# Tuning an antibody against a Parcubacteria cytidine deaminase

The antibody covers a patch of this cytidine deaminase made of several loops and parts of neighbouring helices. Aromatic side chains sit there among polar groups and exposed backbone. All structures and binding outcomes here come from computer prediction, and none has been measured in the laboratory.

Target sequence: MLPDSYAVILAARAMEATKKAYAPYSNFPVGAAVAHTSKIAIGCNVENQSFGLTMCAERVAIYSAITTGWLNKTTKITALAVYAVNQDYVKPCGACLQVISEFADENTVILLMDRSNGPIKQLKFADLLPQAFSLE

Starting antibody Fv: VH: QVQLVQSGAEVKKPGSSVKVSCKASGGIFSEMILSWVRQAPGQGLEWMGRIILFYDATNYAQKFQGRVTITADKSTSTAYMELSSLRSEDTAVYYCARDATRKPELRGVLDYWGQGTLVTVSS VL: DIQMTQSPSSVSASVGDRVTITCRASQGISKWLAWYQQTPGKAPKLLIYAASKLQSGVPSRFSGSGSGTDFTLTISSLQPEDFATYYCQQSPSVPLTFGPGTKVDIK

The predicted pose of the binder on its target:
């Protein structure tokens, strides 16, 4: 698992990113922070009138990391933090888990936060998407 | 046009649980936001919570936090509301309803409703 | 949480009457207010959203107005099918909350 100081930095970045969310259709603001070692990118959800065109915070963060040049198939995600305002320990949706999986390995950690600054929950990515990889 | 069809009436004993289903048709289920609203006999409407299917996320009213669980099965286009530790005051008609999210002006507005499911809690 | 109140709690009226129902939010909600009609034994039906916009298929005798905290629903000429209970609802803030309802009864 990750050191507490590292997890706290990513959690703070994800929580701050919620302030920029564009969620007028659901009123469900979400922020995410993705990291490889010391490189961090953030994202927030961006909703669309055609709700299927909505982009989750996790995917915005990943796309930003790729565009800024430090994330690729050989650099793996160290950690991804996600937070939904006034919610506790919300996990990435299935579509976001599939996108994360393109850049994840067995060491990738997902960080979940509660609304009250309780303990940061650390989950191995493999535990969140075991069925997709099992090809069992 | 969207249709929401709910499971039939149920009679339950205090302390048990009930799970009401809501099958959606006429839309893209994975893009829906579905709310659950109840109405005790002779009383007003009370929002219980919702599921935002695109995010696989739920919001619950504080009154029901810890007792209500809202889930969905995307393969059958069906949402579920489970209420545990039932009491006599949980006797009500339970509705599922679609949140109309296509415009900011419609957010949180419930434009399609299921027919309702009567849950009676009695000893 | 945003509390919603309605006035009156009930009204007795005759066919052809003008009926006005008021709704008040405990804090400002801009124009984000919906009205529902419920006849006995049926699910609620959306009438008005965004304080003043008629849902498709709703007769023009229904109208809504207001913003901020104070809102009204008006039925300009009451018809037999309009004897029902009317609920207001604030729409964007979770938890969604309804007014206690206004029953419109035949005189």
């Amino acid at each position: 698992m990750l050191p507490d100081s590292y997890a706290v930095i990513l959690a703070a970045r994800a929580m701050e990113a919620t302030k920029k969310a564009y969620a007028p259709y659901s009123n469900f603001p979400v922020g995410a922070a993705v990291a490889h070692t010391s490189k961090i990118a953030i994202g927030c959800n961006v909703e669309n009138q055609s709700f299927g065109l909505t982009m989750c915070a996790e995917r915005v963060a990943i796309y930003s990391a790729i565009t800024t040049g430090w994330l690729n198939k050989t650099t793996k995600i160290t950690a991804l933090a996600v937070y939904a305002v006034n919610q506790d320990y919300v996990k990435p949706c299935g579509a976001c888990l599939q996108v994360i999986s393109e850049f994840a390995d067995e060491n990738t950690v997902i960080l979940l936060m509660d609304r009250s600054n309780g303990p940061i929950k650390q989950l191995k990515f493999a535990d969140l998407l075991p069925q997709a990889f099992s090809l069992e | 046009q969207v249709q929401l069809v709910q499971s039939g009436a149920e009679v339950k004993k205090p302390g048990s649980s009930v799970k009401v289903s809501c099958k959606a048709s006429g839309g893209i289920f994975s893009e829906m936001i579905l709310s659950w609203v109840r109405q005790a006999p002779g009383q007003g409407l009370e929002w219980m919570g919702r599921i935002i299917l695109f995010y696989d996320a739920t919001n619950y009213a504080q009154k029901f936090q810890g007792r209500v669980t809202i889930t969905a099965d995307k393969s059958t286009s069906t949402a579920y509301m489970e209420l545990s530790s039932l009491r006599s005051e949980d006797t009500a008609v339970y509705y599922c309803a679609r949140d109309a999210t296509r415009k900011p002006e419609l957010r949180g507005v419930l434009d399609y409703w299921g027919q309702g499911t009567l849950v009676t809690v009695s000893s | 949480d945003i509390q919603m109140t309605q006035s009156p709690s009930s009204v007795s009226a005759s066919v052809g009457d003008r009926v006005t129902i008021t709704c008040r939010a405990s804090q400002g909600i801009s124009k984000w207010l919906a009205w529902y009609q419920q006849t006995p034994g049926k699910a609620p039906k959306l009438l008005i959203y965004a304080a003043s916009k008629l849902q498709s298929g709703v007769p023009s005798r229904f109208s809504g107005s207001g913003s901020g905290t104070d809102f009204t629903l008006t039925i300009s000429s009451l018809q037999p099918e309009d004897f029902a209970t009317y609920y207001c609802q604030q729409s964007p803030s979770v938890p969604l909350t309804f007014g206690p309802g206004t029953k419109v009864d035949i005189k």

Residues are numbered sequentially along each chain, not by an antibody scheme. Antibody residues are marked VH or VL, and unmarked residues belong to the target. Each trial is compared with the current lead, initially the starting antibody.

## The heavy-chain loops around Y25 and F51

Q: VH E31 lies against target F51 and G52, hydrogen-bonding to the G52 backbone, while VH I52 touches F28 and F51. What happens with VH E31→D and VH I52→P?

A: The pair is predicted to be severely damaging, and the antibody cannot be placed reliably. Aspartate may fall short of G52, or proline may distort CDR-H2.

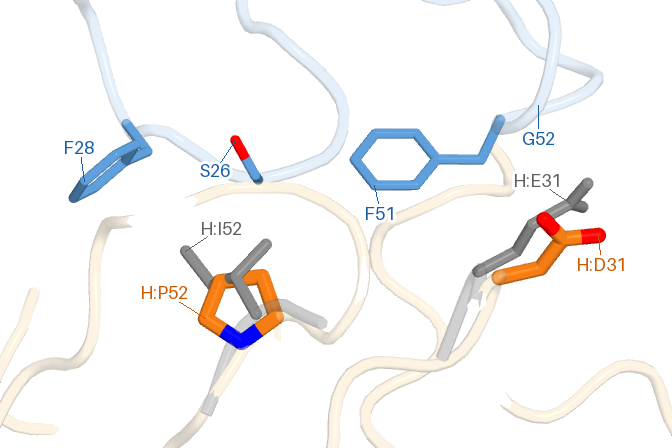
VH E31→D and VH I52→P, laid onto the earlier pose near S26, F28, F51 and G52, with old side chains gray, new ones orange and target residues blue. Dashes in these pictures mark polar contacts in a single prediction; some don't hold up in repeat predictions, and the text doesn't count them.

Q: VH N59 hydrogen-bonds to target Q87, and VH T101 rests on Y25. How do VH N59→S and VH T101→P fare?

A: They are predicted to be tolerated, without improving on the current lead. Serine keeps the Q87 bond and proline touches both Y25 and F51, perhaps offsetting a lost bond between VH R50 and the S26 backbone.

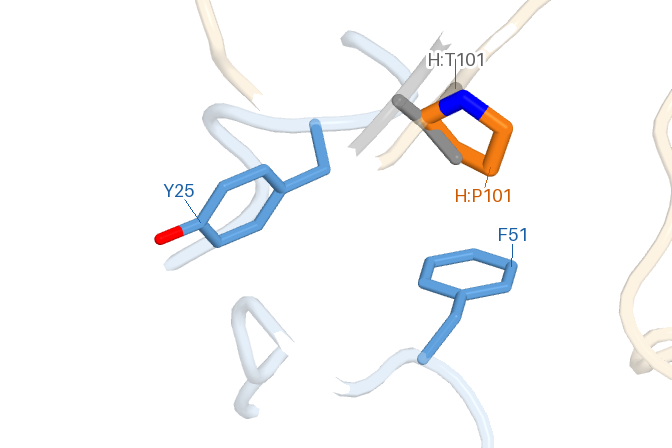
VH T101→P beside target Y25 and F51.

Q: VH F54 nestles against target F51, G52, T54 and C56. VH D56 touches C93 and hydrogen-bonds to the G94 backbone. What follows from VH F54→L and VH D56→Y?

A: Predicted binding is about unchanged, so neither swap is kept. Leucine retains only F51 and T54, and tyrosine finds no lasting partner. The missing contacts appear dispensable here.

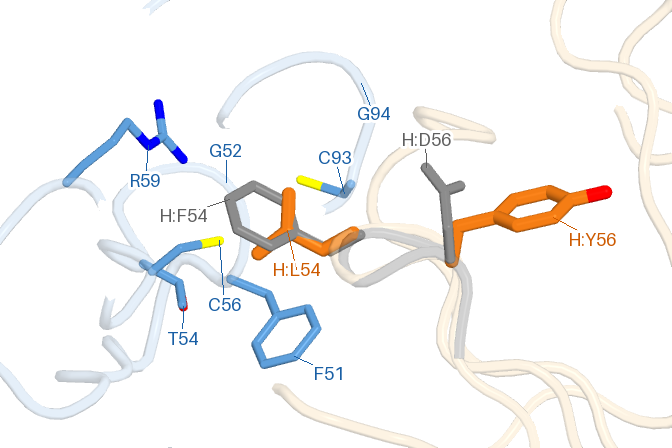
VH F54→L and VH D56→Y with target F51, G52, T54, C56, R59, C93 and G94.

Q: VH P104 sits against target P24 and Y25, and VH R107 also leans on Y25. What do VH P104→V and VH R107→E do?

A: Together they are predicted to diminish binding. The antibody takes a different pose, with valine at A12 and M15 and glutamate at V8, I9 and A12. Losing proline's rigidity or reversing the charge may loosen the hold on Y25.

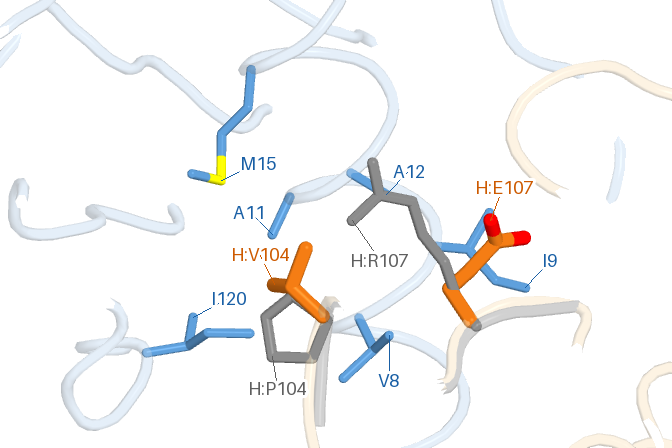
VH P104→V and VH R107→E, with the old binder laid onto the new pose, near target V8, I9, A11, A12, M15 and I120.

## CDR-H2 and the tip of CDR-H3

Q: VH R50 hydrogen-bonds to the target's S26 backbone, VH F54 sits between F51 and C56, and VH R102 grazes Y25 and Q49. What about VH R50→K, VH F54→H and VH R102→Y?

A: The combination is predicted to diminish binding sharply. No trustworthy complex emerges, so the contacts cannot tell us which swap is responsible.

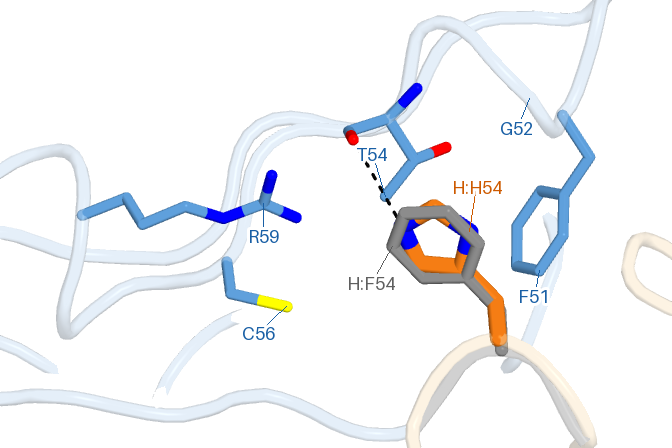
VH F54→H with target F51, G52, T54, C56 and R59.

Q: What if VH F54→H, at that same site, comes with VH K103→I, replacing a lysine that only brushes target Y25?

A: This pair is predicted to be damaging. Histidine touches F51, G52 and T54 and bonds to the T54 backbone, while isoleucine skims Y25 and Q49. Histidine misses C56, but so did the tolerated leucine, so its polarity or the loss of lysine may matter more.

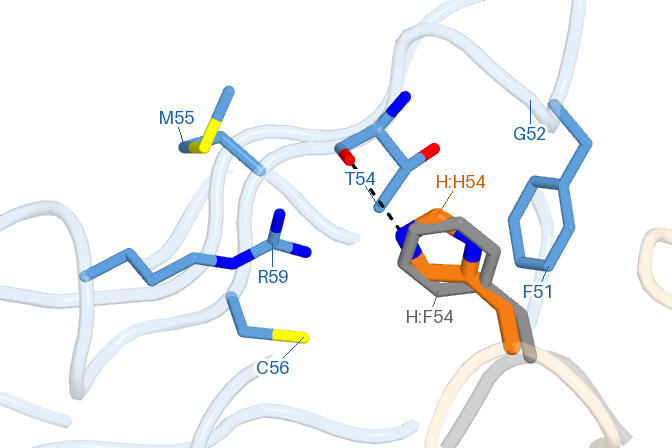
VH F54→H with target F51, G52, T54, M55, C56 and R59.

Q: VH I52 touches target F28 and F51, and VH T101 touches Y25. How does the antibody respond to VH I52→L and VH T101→M?

A: These swaps are predicted to boost binding, and both enter the current lead. Leucine keeps F28, while methionine reaches F51. VH Y55 also gains F51, although VH I33 loses it and VH F54 loses G52. Flexible, nonpolar methionine may suit the F51 ring, but neither swap is tested alone.

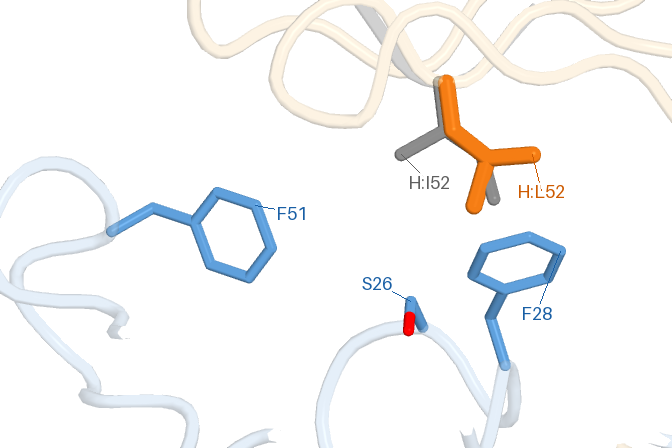
VH I52→L near target S26, F28 and F51.

Q: In the current lead, the backbone of VH R102 hydrogen-bonds to target Q49. Does VH R102→K matter?

A: Lysine is predicted to be tolerated, with no gain, so arginine stays. The bond persists, as expected for one made by the backbone, and the positive charge is preserved.

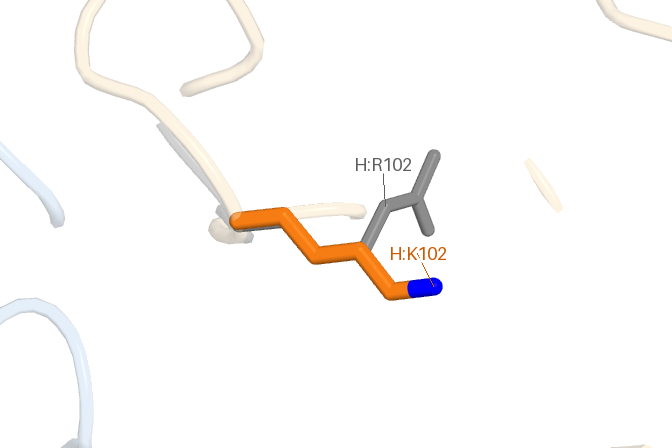
Close-up of VH R102→K, with no target residue near enough to draw.

Q: The side chain of VH R50 bonds to the target's S26 backbone. What is the effect of VH R50→D?

A: A large drop in binding is predicted. Aspartate makes no lasting contact, although VH R107 now touches S26 and bonds to its backbone. The R50 bond vanished harmlessly in an earlier trial, so the likelier problem is a short, negative side chain replacing a long, positive one.

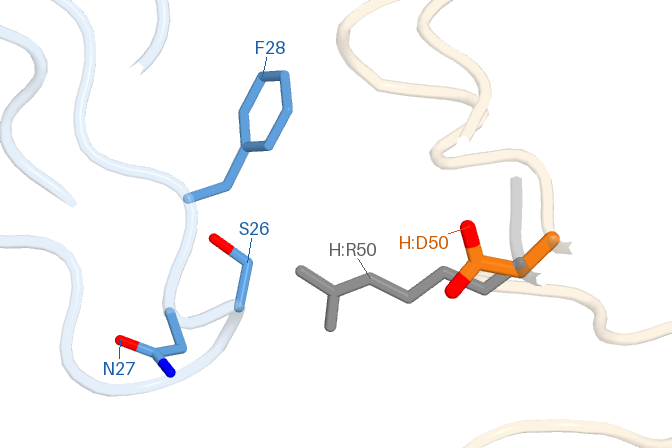
VH R50→D near target S26, N27 and F28.

Q: VH T58 makes only glancing contact with target Q87. What does VH T58→I change?

A: Predicted binding hardly moves, and the swap is dropped. Isoleucine is just as peripheral, which probably explains the indifference.

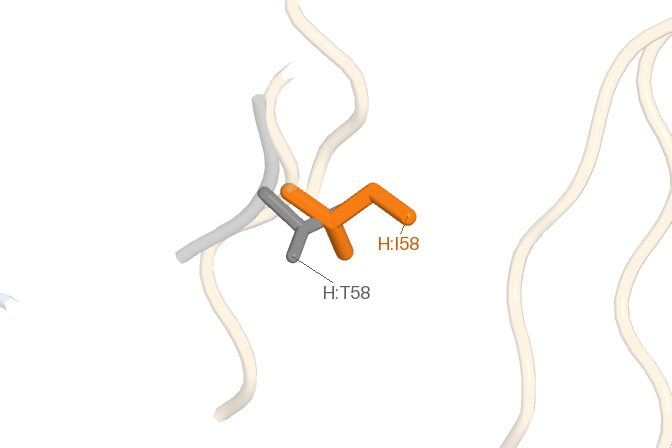
Close-up of VH T58→I, with no target residue in drawing range.

Q: VH D56 meets target C93 and G94, VH R102 bonds to Q49, and VH P104 covers P24 and Y25. What comes of VH D56→M, VH R102→N and VH P104→G?

A: The set is predicted to be damaging. Methionine keeps C93 but loses the G94 bond, asparagine merely brushes Q49, and glycine scarcely reaches Y25. Since losing the G94 bond was tolerated before, a slackened CDR-H3 is the more plausible cause.

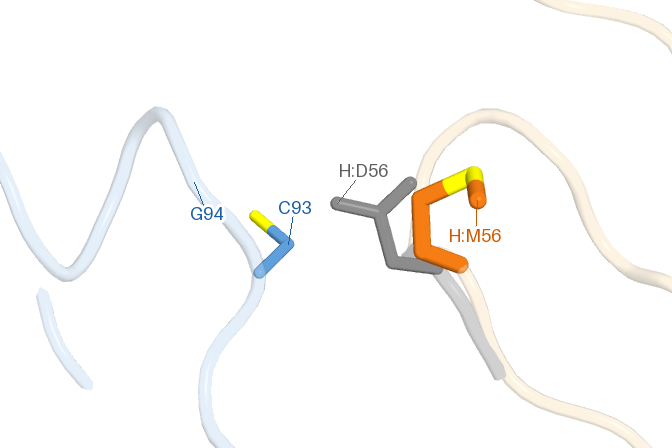
VH D56→M beside target C93 and G94.

## The C56 region and the Y25–N27 loop

Q: VH F54 now touches target F51, T54 and C56. VH D99 has no regular partner, and the VL P92 backbone bonds to N27. How do VH F54→Y, VH D99→Q and VL P92→Y perform?

A: The combination is predicted to be advantageous and becomes the current lead. VH Y54 keeps the old contacts, regains G52, and hydrogen-bonds to R59 and the T54 backbone. VH Q99 bonds to the Y25 backbone, and VL Y92 preserves the N27 bond. The added hydroxyl and longer amide plausibly satisfy polar groups on the target, though the credit cannot be divided.

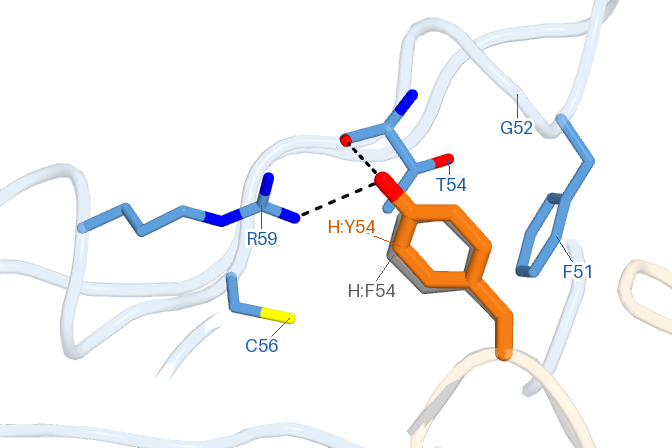
VH F54→Y with target F51, G52, T54, C56 and R59.

Q: VH Y55 lies among target F28, F51, T54 and C56 and hydrogen-bonds to N45 and E47. What happens with VH Y55→K?

A: This swap alone is predicted to be severely damaging, leaving no dependable binding pose. Lysine might seem a partner for E47, but it probably cannot replace a ring that fills the space while presenting a hydroxyl.

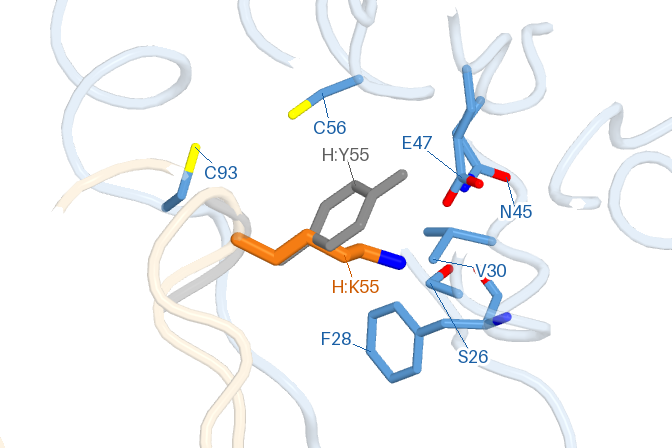
VH Y55→K, laid onto the earlier pose among target S26, F28, V30, N45, E47, C56 and C93.

Q: VH I33 rests against target S26, and VH K103 lightly brushes Y25. What do VH I33→T and VH K103→G bring?

A: Binding is predicted to diminish. Threonine loses S26, and glycine stays marginal at Y25. VH M101 gains Y25, but VH Y55 loses T54 and VH R102 loses its Q49 bond. A smaller residue and a floppier loop may both unsettle the fit.

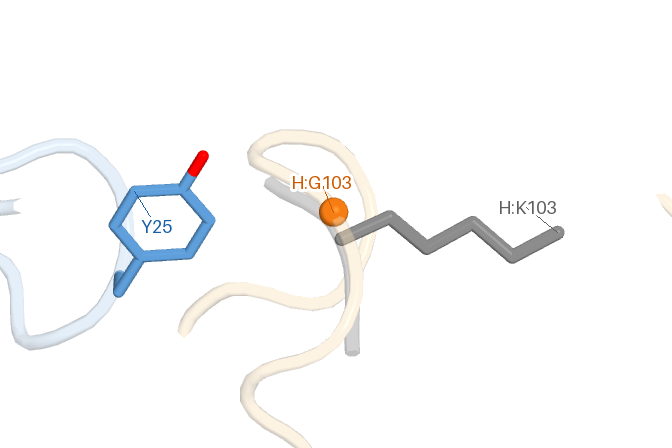
VH K103→G near target Y25.

Q: VL P95, in CDR-L3, has no consistent contact with the target. Does VL P95→E make a difference?

A: It is predicted to boost binding and joins the current lead. Glutamate makes no lasting contact either, but VH R107 and VL V94 now lie against N27. The effect is probably indirect, perhaps through a change in loop shape.

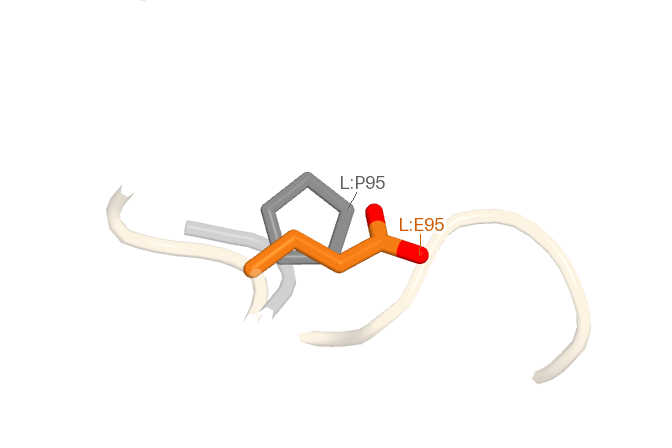
Close-up of VL P95→E, with no target residue close enough to show.

Q: VH R50 still bonds to the target's S26 backbone, and VH K103 still grazes Y25. How do VH R50→K and VH K103→S fare?

A: The pair is predicted to be damaging and is not kept. Lysine only skims S26, serine only skims Y25, and VL V94 loses N27. Positive charge alone may not replace arginine's reach and shape, though the serine could also be responsible.

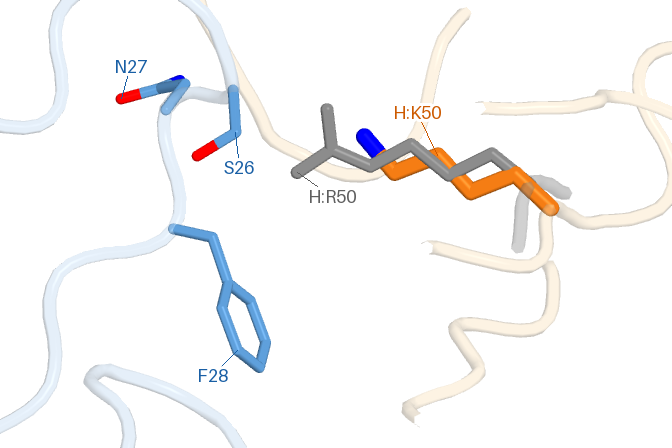
VH R50→K near target S26, N27 and F28.

## The resulting interface

The best design carries VH I52→L, VH F54→Y, VH D99→Q, VH T101→M, VL P92→Y and VL P95→E. It is predicted to bind far better than the starting antibody, with a confidently modelled interface.

Final design: VH: QVQLVQSGAEVKKPGSSVKVSCKASGGIFSEMILSWVRQAPGQGLEWMGRILLYYDATNYAQKFQGRVTITADKSTSTAYMELSSLRSEDTAVYYCARQAMRKPELRGVLDYWGQGTLVTVSS VL: DIQMTQSPSSVSASVGDRVTITCRASQGISKWLAWYQQTPGKAPKLLIYAASKLQSGVPSRFSGSGSGTDFTLTISSLQPEDFATYYCQQSYSVELTFGPGTKVDIK

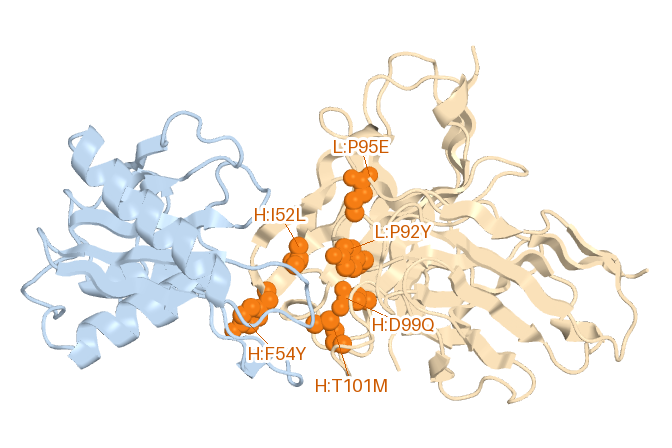
The whole final complex, with the target pale blue, the antibody pale orange and side chains that differ from the start as orange spheres.

## What this target wants

The predictions favor tyrosine at VH 55, set among target F28, F51 and C56 and bonding to N45 and E47, and arginine at VH 50, facing S26. Lysine at the former and aspartate at the latter are the clearest things to avoid.

With less certainty, because the swaps came in groups, they favor tyrosine at VH 54 to reach T54 and R59, nonpolar leucine and methionine at VH 52 and 101 against F28 and F51, and glutamine at VH 99 for the Y25 backbone. At N27, VL 92 binds through its backbone, while glutamate at VL 95 seems to help indirectly.

VH 58 and 59 appear to allow modest changes, and VH 102 accepts lysine. VH E31, I33, K103, P104 and R107 are best left alone, since every variant that changes one is predicted to bind less well, although none is tested singly. The same caution applies to proline at VH 52 and histidine at VH 54.